Client: My target is a PTS EIIB type-3 domain-containing protein from Vagococcus, possibly just one domain of it: MKKAILIYGPTPILFGIGNNKKLVKAVQTKINEEGLHWEFDFDSTESDPEAILKQGNALIVVLPTLELTFDKSLLPQDQLLQLSSLEYHQNDISRIIAFMKKN

The starting design is a 93-residue minibinder: MREERRRFFRIIRKFYNALERLAERLRGRDSEELEEAYDRFYTAYVAFRRVFVRLFFGDPGRRERRRYRESLLGLIARLLELEEELLRLIEEQ

Co-folded model of the target and the binder:
Amino acid sequence: MKKAILIYGPTPILFGIGNNKKLVKAVQTKINEEGLHWEFDFDSTESDPEAILKQGNALIVVLPTLELTFDKSLLPQDQLLQLSSLEYHQNDISRIIAFMKKN
Amino acid sequence: MREERRRFFRIIRKFYNALERLAERLRGRDSEELEEAYDRFYTAYVAFRRVFVRLFFGDPGRRERRRYRESLLGLIARLLELEEELLRLIEEQ
Repeated sequence: MKKAILIYGPTPILFGIGNNKKLVKAVQTKINEEGLHWEFDFDSTESDPEAILKQGNALIVVLPTLELTFDKSLLPQDQLLQLSSLEYHQNDISRIIAFMKKN
Repeated sequence: MREERRRFFRIIRKFYNALERLAERLRGRDSEELEEAYDRFYTAYVAFRRVFVRLFFGDPGRRERRRYRESLLGLIARLLELEEELLRLIEEQ
């Protein structure tokens, strides 16, 4: 069972976060529908790259809000997926699922 | 104070709804120009939301409050410009 996480930001107070929950649910539903041996959930490390690395996540998905502010240089680049603003608002999970199928 | 927060929050919701509507209008369009314009609009929205949080939930001092209010007004103007630009580009393509 491999783990993937969504990096959504260090701020605990979010409003209008329905798209984040919608994204996570869509990926979880697709995982179950296709029998993929993956888990997908929200980041619990407060976006700390060292803690994220120590969790042994096989895929790290980063929201477009963090494209310029989250320090991705400390993470394995081949396990990192930066979502575009359009992917996010279109709830387009296809690159996430393709990664899970290939790995 | 509470009234001002409600007014800015309603503006946040209006621009968020616009982002969703425009994302749907862009579905299936393979245009780098449209995608870049959407990203500019989205980036300004994120900046606006961030300043809103700082003003109303960050406990700013008096001078900071004035600066944040001015920034919110400027970002509204910017968001209107970016939305209009994106709509124009959609009509052209």

Where do they meet?

Consultant: The binder lays two helices across the target. One end of the site is a target loop carrying Phe15. The other is a helical stretch with Ser85, Leu86, His89 and Gln90, while Asn19, Pro64 and Thr65 flank the middle. All structures and binding effects here are a model's predictions, presumably reasonable but not measured. Each round is compared with the parent, the best design up to that point.

Client: The first round is Glu20→His/Arg50→Met. What do the old residues touch?

Consultant: Glu20, on the first helix, grazes the target's Asn19 and His89; Arg50, on the second, grazes Thr65. The variant ranks about the same, so the parent stays. His20 rests against His89, and Met50 has no stable partner. The binder's Tyr42 gains a hydrogen bond while its Tyr16 loses one, perhaps an even trade.

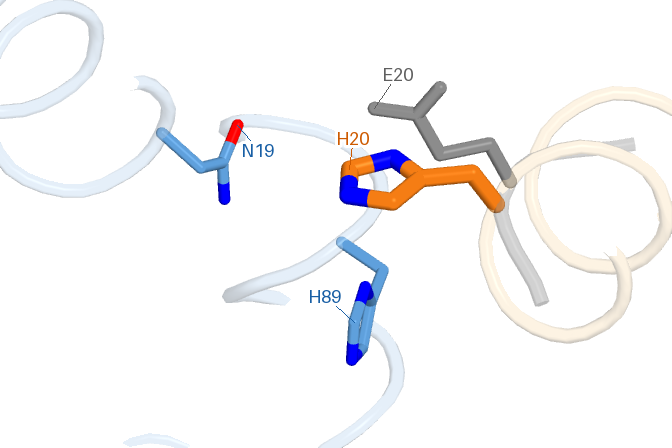
Glu20→His near the target's Asn19 and His89, with the old side chain gray, the new one orange and target residues blue. These views use one predicted model apiece and draw its polar contacts as dashes; some don't hold up in repeat predictions, and the text doesn't count them.

Client: What about Arg27→Thr?

Consultant: Arg27 reaches from a binder loop to lie against the target's Gln90 and hydrogen-bond to its backbone. Computed binding goes down, and the variant cannot be placed reliably. Threonine is probably too short to span that gap.

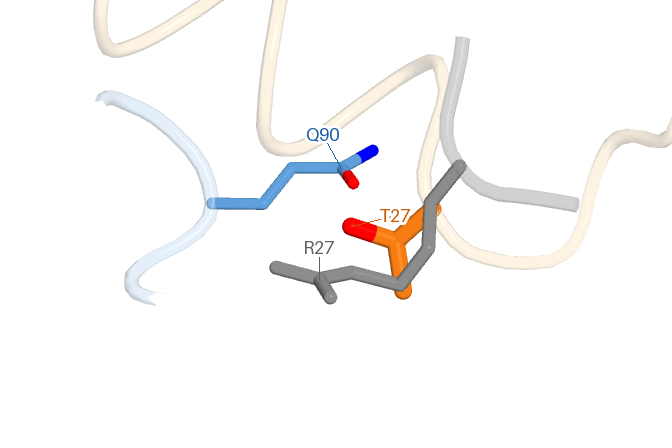
Arg27→Thr beside the target's Gln90.

Client: And Tyr38→Arg, on the second helix?

Consultant: Tyr38 covers the target's Ser85, Leu86 and His89, hydrogen-bonding to the histidine. The variant is expected to be a much weaker binder. Its placement is uncertain, but a flexible, charged chain seems a poor replacement for a flat ring on this patch.

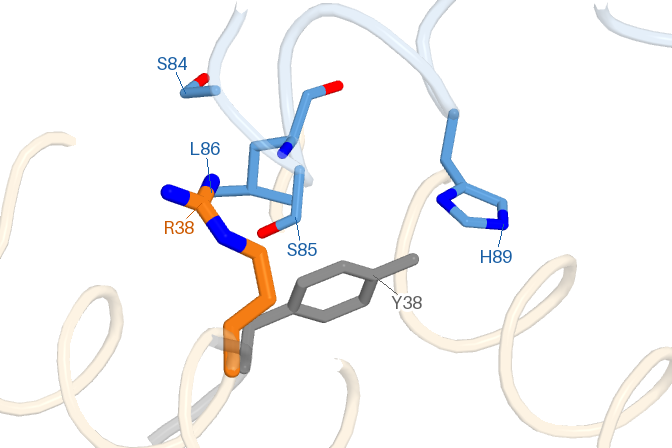
Tyr38→Arg, overlaid on the parent's pose, with the target's Ser85, Leu86 and His89.

Client: One turn along, what does Tyr42→Lys do?

Consultant: Tyr42 sits among the target's Pro64, Thr65, Ser85 and His89. Lysine is far inferior by the score, and no dependable arrangement emerges. The broad ring probably bridges those two target segments in a way a slender chain cannot.

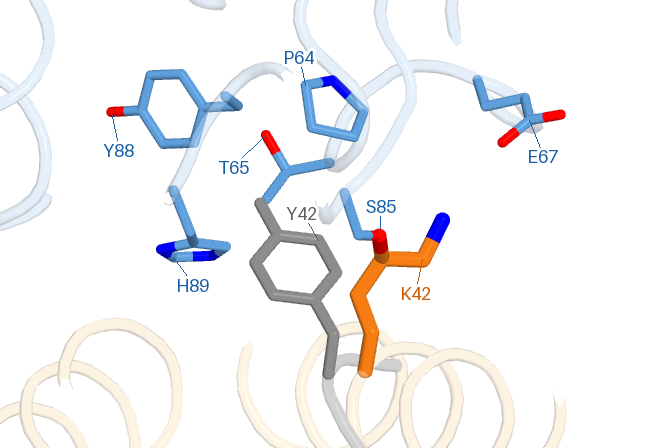
Tyr42→Lys among the target's Pro64, Thr65, Ser85 and His89.

Client: Back to position 20, with Glu20→Asn?

Consultant: The glutamate only brushes the target's Asn19 and His89. This variant ranks better and becomes the parent. Asn20 hydrogen-bonds to both residues. Its short amide can donate and accept, and apparently fits the spacing better than glutamate or histidine.

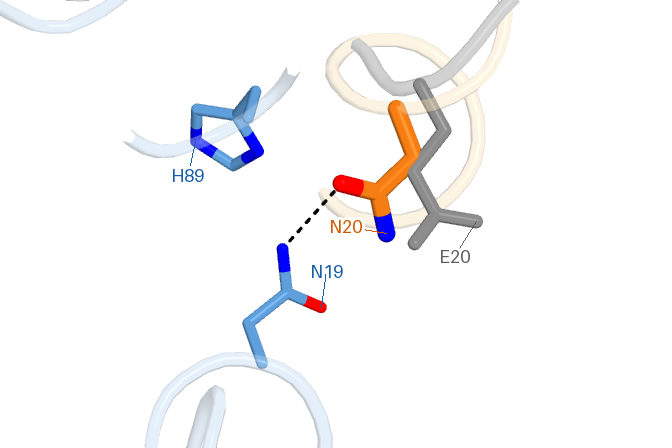
Glu20→Asn with the target's Asn19 and His89.

Client: How does Tyr16→Asn/Tyr42→Val fare?

Consultant: In this parent, Tyr16 contacts the target's Gly16, Asn19 and His89, with a hydrogen bond to Asn19. Tyr42 contacts Pro64, Ser85 and His89 and bonds to the Thr65 backbone. Computed binding drops sharply. The binder's Asn16 finds no lasting contact, and Val42 keeps only Ser85 and His89. Shrinking both rings likely hollows out the interface, though the blame cannot be divided.

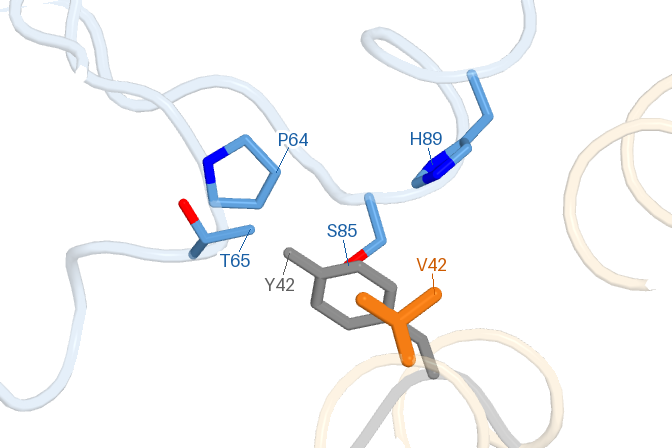
Tyr42→Val with the target's Pro64, Thr65, Ser85 and His89.

Client: Next comes Leu19→Asn/Leu26→Phe.

Consultant: The binder's Leu19 leans on the target's His89, and Leu26 on Leu86. The pair ranks far worse, with no trustworthy model of the complex. Asparagine may give up useful nonpolar contact, or phenylalanine may crowd its neighbors.

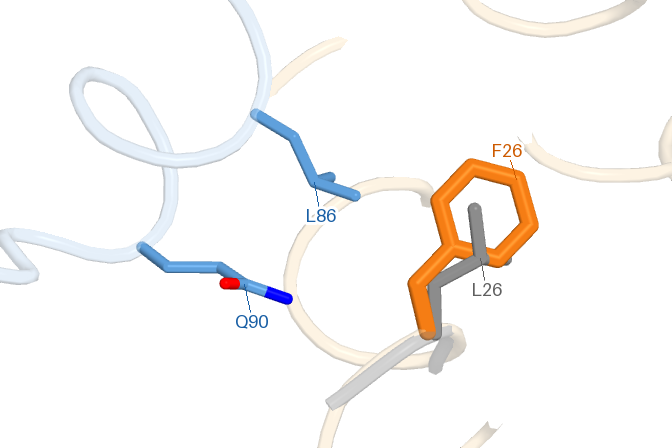
Leu26→Phe, overlaid on the parent's pose, near the target's Leu86 and Gln90.

Client: What happens with Gly28→Arg?

Consultant: Gly28 lies in the binder's loop and has no consistent contact with the target. The variant is inferior by the score. Arg28 makes none either, so contacts don't explain it; the loop may need glycine's backbone freedom.

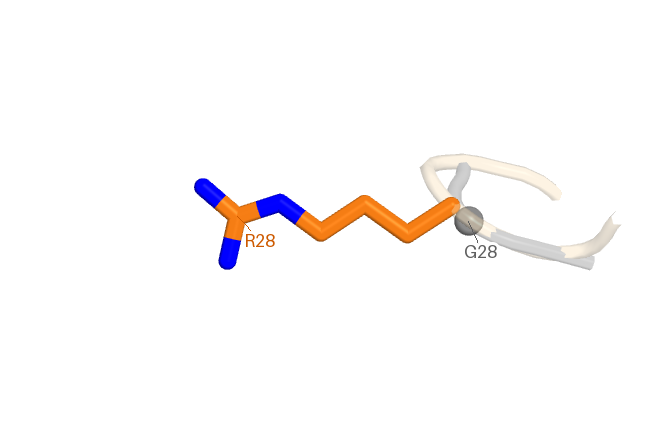
Gly28→Arg, with no target residue near enough to draw.

Client: And Ile12→Gly/Tyr16→Phe?

Consultant: Ile12 touches the target's Phe15, while Tyr16 lies against Gly16, Asn19 and His89 and hydrogen-bonds to Asn19. This design is expected to be a stronger binder, and both substitutions carry forward. Gly12 hardly reaches Phe15. Phe16 loses the hydrogen bond but adds the target's Phe15 and Tyr88 to its contacts. The binder's Arg13 and Tyr45 also meet Phe15, as Arg49 and Phe52 leave it and Asp39 loses its bond to Ser85. Extra room and a less polar ring may together let the target loop settle differently.

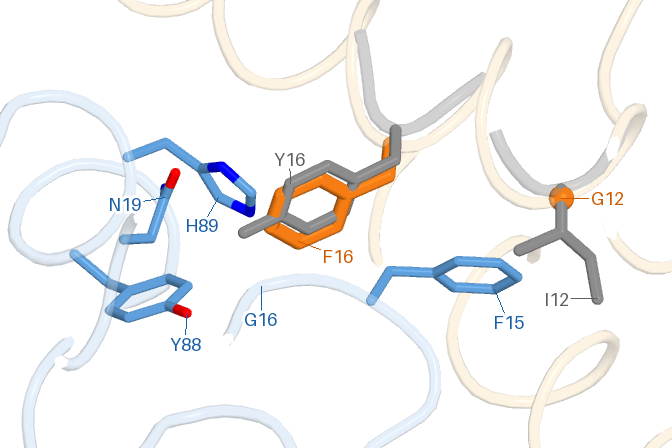
Ile12→Gly/Tyr16→Phe with the target's Phe15, Gly16, Asn19, Tyr88 and His89.

Client: What of Leu19→Arg/Glu24→Arg?

Consultant: Leu19 still rests on the target's His89, and Glu24 only skims His89 and Gln90. Computed binding falls steeply, and the binder's position becomes uncertain. A bulky charge at the packed position 19 is the likelier culprit, but neither substitution appears alone.

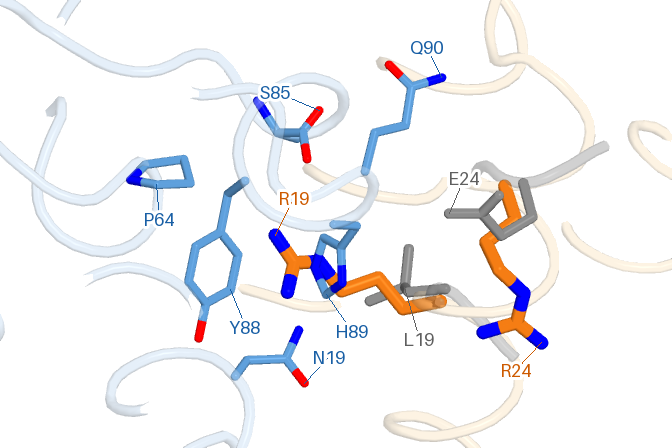
Leu19→Arg/Glu24→Arg, overlaid on the parent's pose, near the target's His89 and Gln90.

Client: Then Gly12→Met/Ala23→Asn?

Consultant: Gly12 is only just within reach of the target's Phe15. Ala23 sits against His89, with a backbone hydrogen bond to Gln90. The variant is far inferior by the score and has no reliable pose. Both substitutions add bulk, and asparagine may not fit where the helix approaches so closely.

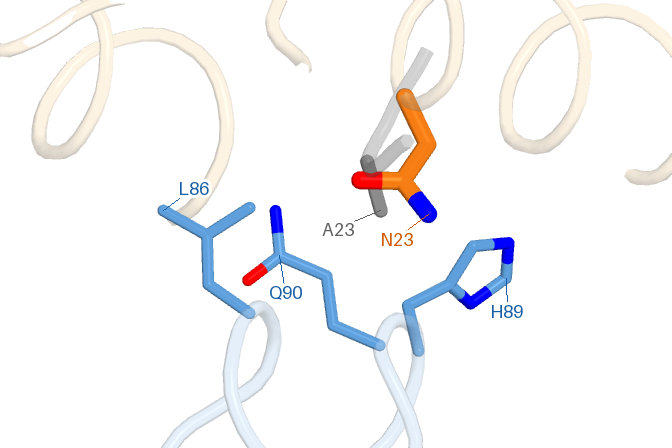
Ala23→Asn beside the target's Leu86, His89 and Gln90.

Client: Suppose two rings get hydroxyls: Phe16→Tyr/Phe57→Tyr.

Consultant: Phe16 nestles among the target's Phe15, Gly16, Asn19, Tyr88 and His89. Phe57, late in the second helix, contacts Pro12 and Leu14. The result ranks much worse. Tyr16 regains the bond to Asn19 but loses Tyr88, while Tyr57 leaves Pro12 and only grazes Leu14. Nonpolar packing seems worth more here than that hydrogen bond, though either hydroxyl could be responsible.

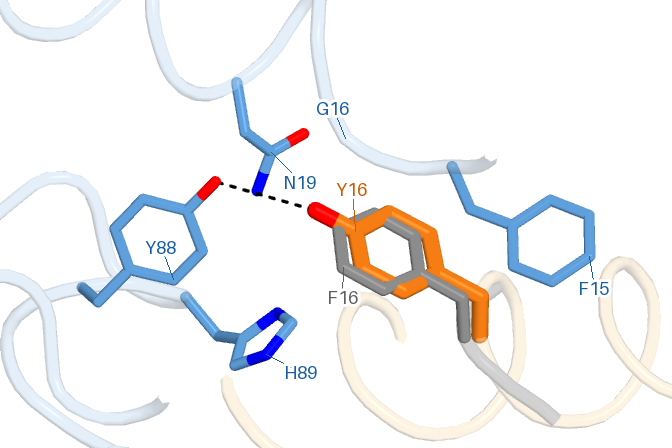
Phe16→Tyr with the target's Phe15, Gly16, Asn19, Tyr88 and His89.

Client: How about Leu19→Ile?

Consultant: The leucine's partner is the target's His89. Computed binding is essentially unchanged, and leucine stays. Ile19 keeps that contact. The binder's Phe16 slips away from the target's Asn19, Tyr88 and His89, but Tyr38 bonds to His89, Asp39 bonds to Ser85, and Phe48 reaches Phe15. These shifts may cancel out.

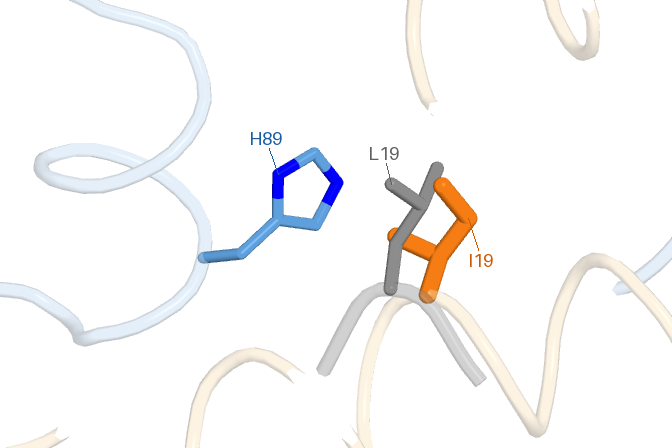
Leu19→Ile against the target's His89.

Client: And Gly12→Phe?

Consultant: The glycine has only a glancing contact with the target's Phe15. A much weaker binder is expected. Phe12 touches the target's Ile13 and Phe15, but the binder's Tyr45 loses Phe15 and Phe52 trades Leu14 for Ile13. The ring probably takes up space the target loop would otherwise use.

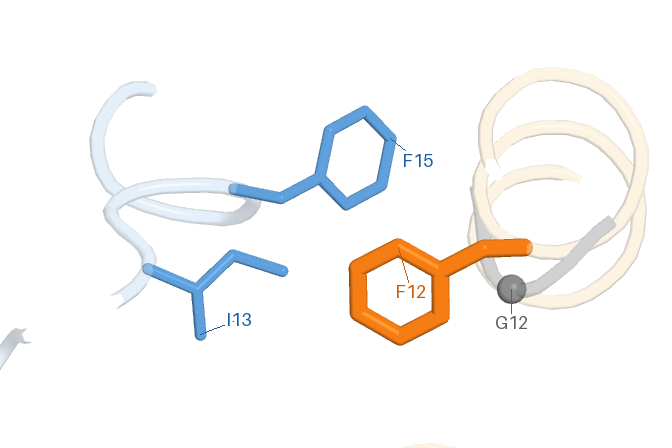
Gly12→Phe with the target's Ile13 and Phe15.

Client: What does Leu19→Ile/Tyr45→Phe give?

Consultant: Leu19 contacts the target's His89, and Tyr45, on the second helix, contacts Phe15. Computed binding goes down a long way. Both new residues keep those partners, and the binder's Phe16 loses the same contacts as with Ile19 alone. Since Ile19 alone is neutral, suspicion falls on Phe45, at least in this combination. A polar group may matter there, though the contacts don't show why.

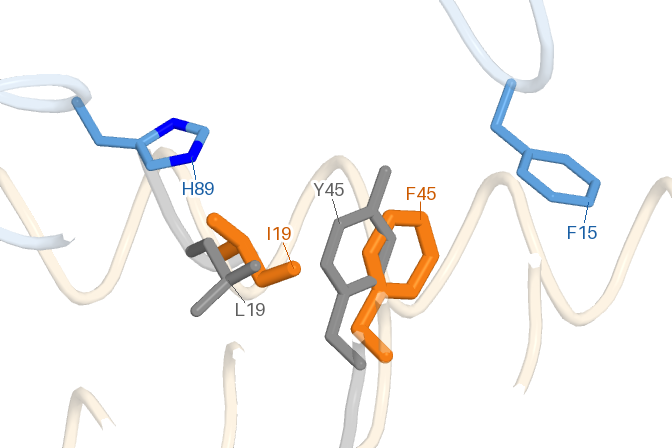
Leu19→Ile/Tyr45→Phe with the target's His89 and Phe15.

Client: And Gly12→Met by itself?

Consultant: Again the glycine only brushes the target's Phe15. Methionine ranks worse. It contacts the target's Ile13 and Phe15, and the binder's Arg49 gains a hydrogen bond to Thr11, yet Phe52 loses Leu14. As with phenylalanine, filling this space seems to displace the target loop. The larger drop when Ala23→Asn is included suggests that Asn23 does harm of its own.

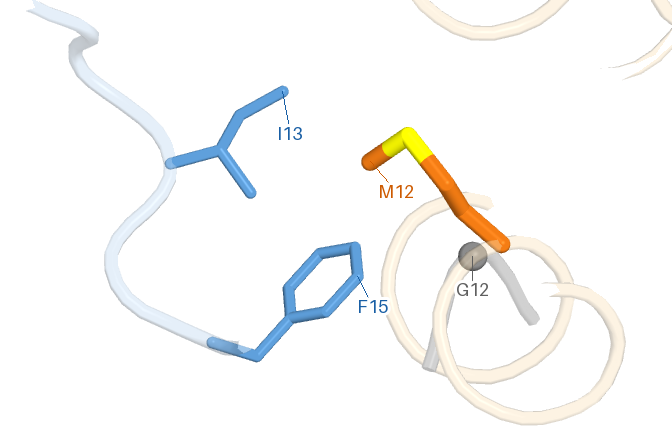
Gly12→Met with the target's Ile13 and Phe15.

Client: Where does Glu35→Ile/Tyr38→His land?

Consultant: Glu35 lies against the target's Leu86, and Tyr38 now covers Ser85 and Leu86. By the score, the variant is greatly inferior. Ile35 keeps Leu86, and His38 keeps both partners while adding His89 and a hydrogen bond to Ser85. Those contacts don't account for the drop, and either substitution could cause it.

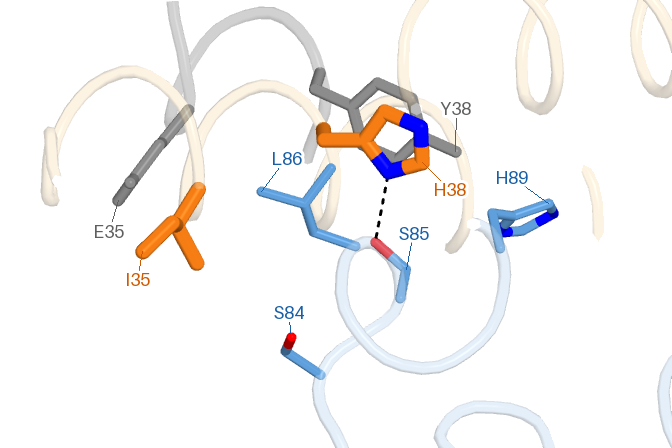
Glu35→Ile/Tyr38→His with the target's Ser85, Leu86 and His89.

Client: What about Tyr38→Phe/Tyr45→His?

Consultant: Tyr38 rests on the target's Ser85 and Leu86, and Tyr45 on Phe15. Computed binding goes up, making this the parent. Phe38 extends to His89, and His45 holds on to Phe15. The binder's Asp39 regains its bond to Ser85, and Arg49 returns to Phe15. A nonpolar ring may sit better at 38 while histidine keeps 45 both aromatic and polar, but neither earns the credit alone.

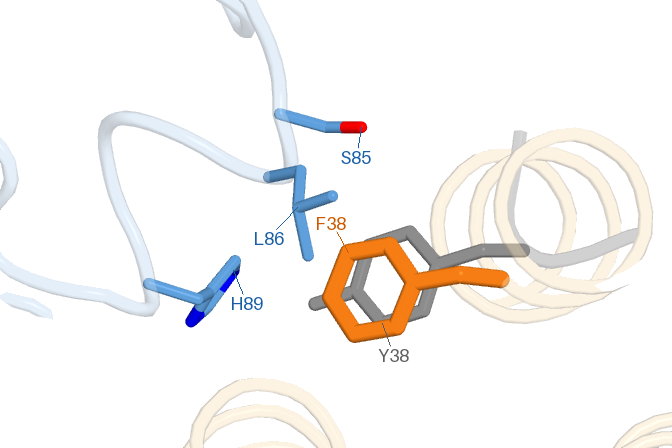
Tyr38→Phe with the target's Ser85, Leu86 and His89.

Client: And Phe16→Lys?

Consultant: Phe16 links the target's Phe15, Gly16 and Asn19 with Tyr88 and His89. Lysine ranks far worse. It retains only Phe15, and the binder's Leu19 and Asn20 both lose their hold on His89. The ring seems to seat this whole stretch of helix.

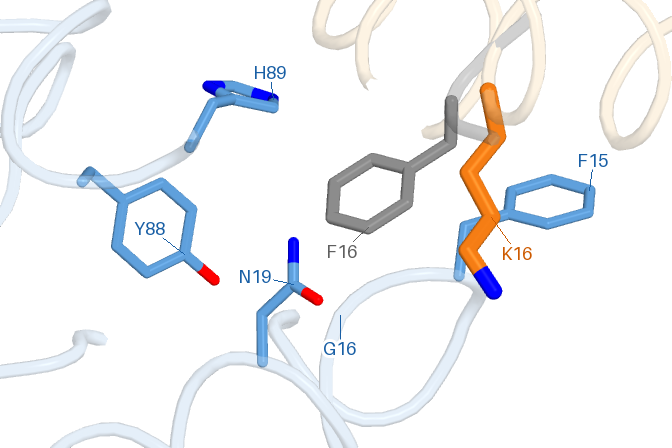
Phe16→Lys with the target's Phe15, Gly16, Asn19, Tyr88 and His89.

Client: Which design comes out best overall?

Consultant: The one carrying Ile12→Gly/Tyr16→Phe/Glu20→Asn/Tyr38→Phe/Tyr45→His. It is expected to be a far stronger binder than the start, and its interface is predicted with confidence. Its sequence is: MREERRRFFRIGRKFFNALNRLAERLRGRDSEELEEAFDRFYTAHVAFRRVFVRLFFGDPGRRERRRYRESLLGLIARLLELEEELLRLIEEQ

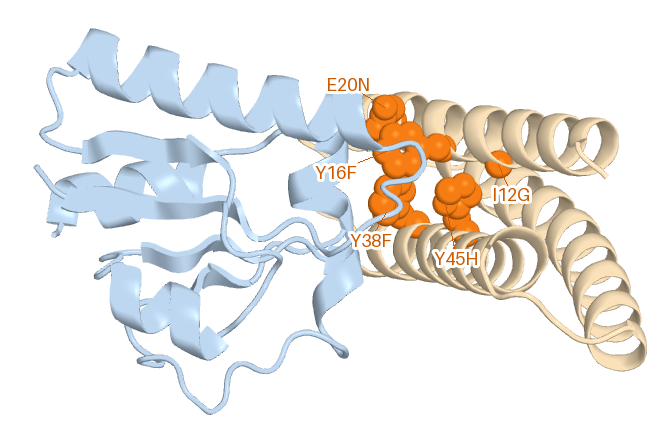
The final complex, with the target pale blue, the binder pale orange and side chains that differ from the start as orange spheres.

Client: So what does this target want from a binder?

Consultant: The predictions favor aromatic rings around the target's His89: phenylalanine at binder positions 16 and 38, and tyrosine at 42, which also reaches Pro64 and the Thr65 backbone. They favor leucine or isoleucine at 19, a small residue at 23, and asparagine at 20 to hydrogen-bond with the target's Asn19 and His89. At the edge, they favor keeping the long Arg27 for Gln90 and the flexible Gly28 beside it.

At the target's Phe15 loop, the preference is for open space at binder position 12 and a polar ring such as histidine at 45, with Phe52 and Phe57 meeting Leu14 and Pro12. Some of these preferences rest on paired substitutions and are less certain. The predictions argue against charged chains in place of the central rings, bulk at 12 or 23, and assuming that an extra contact or hydrogen bond makes a better design.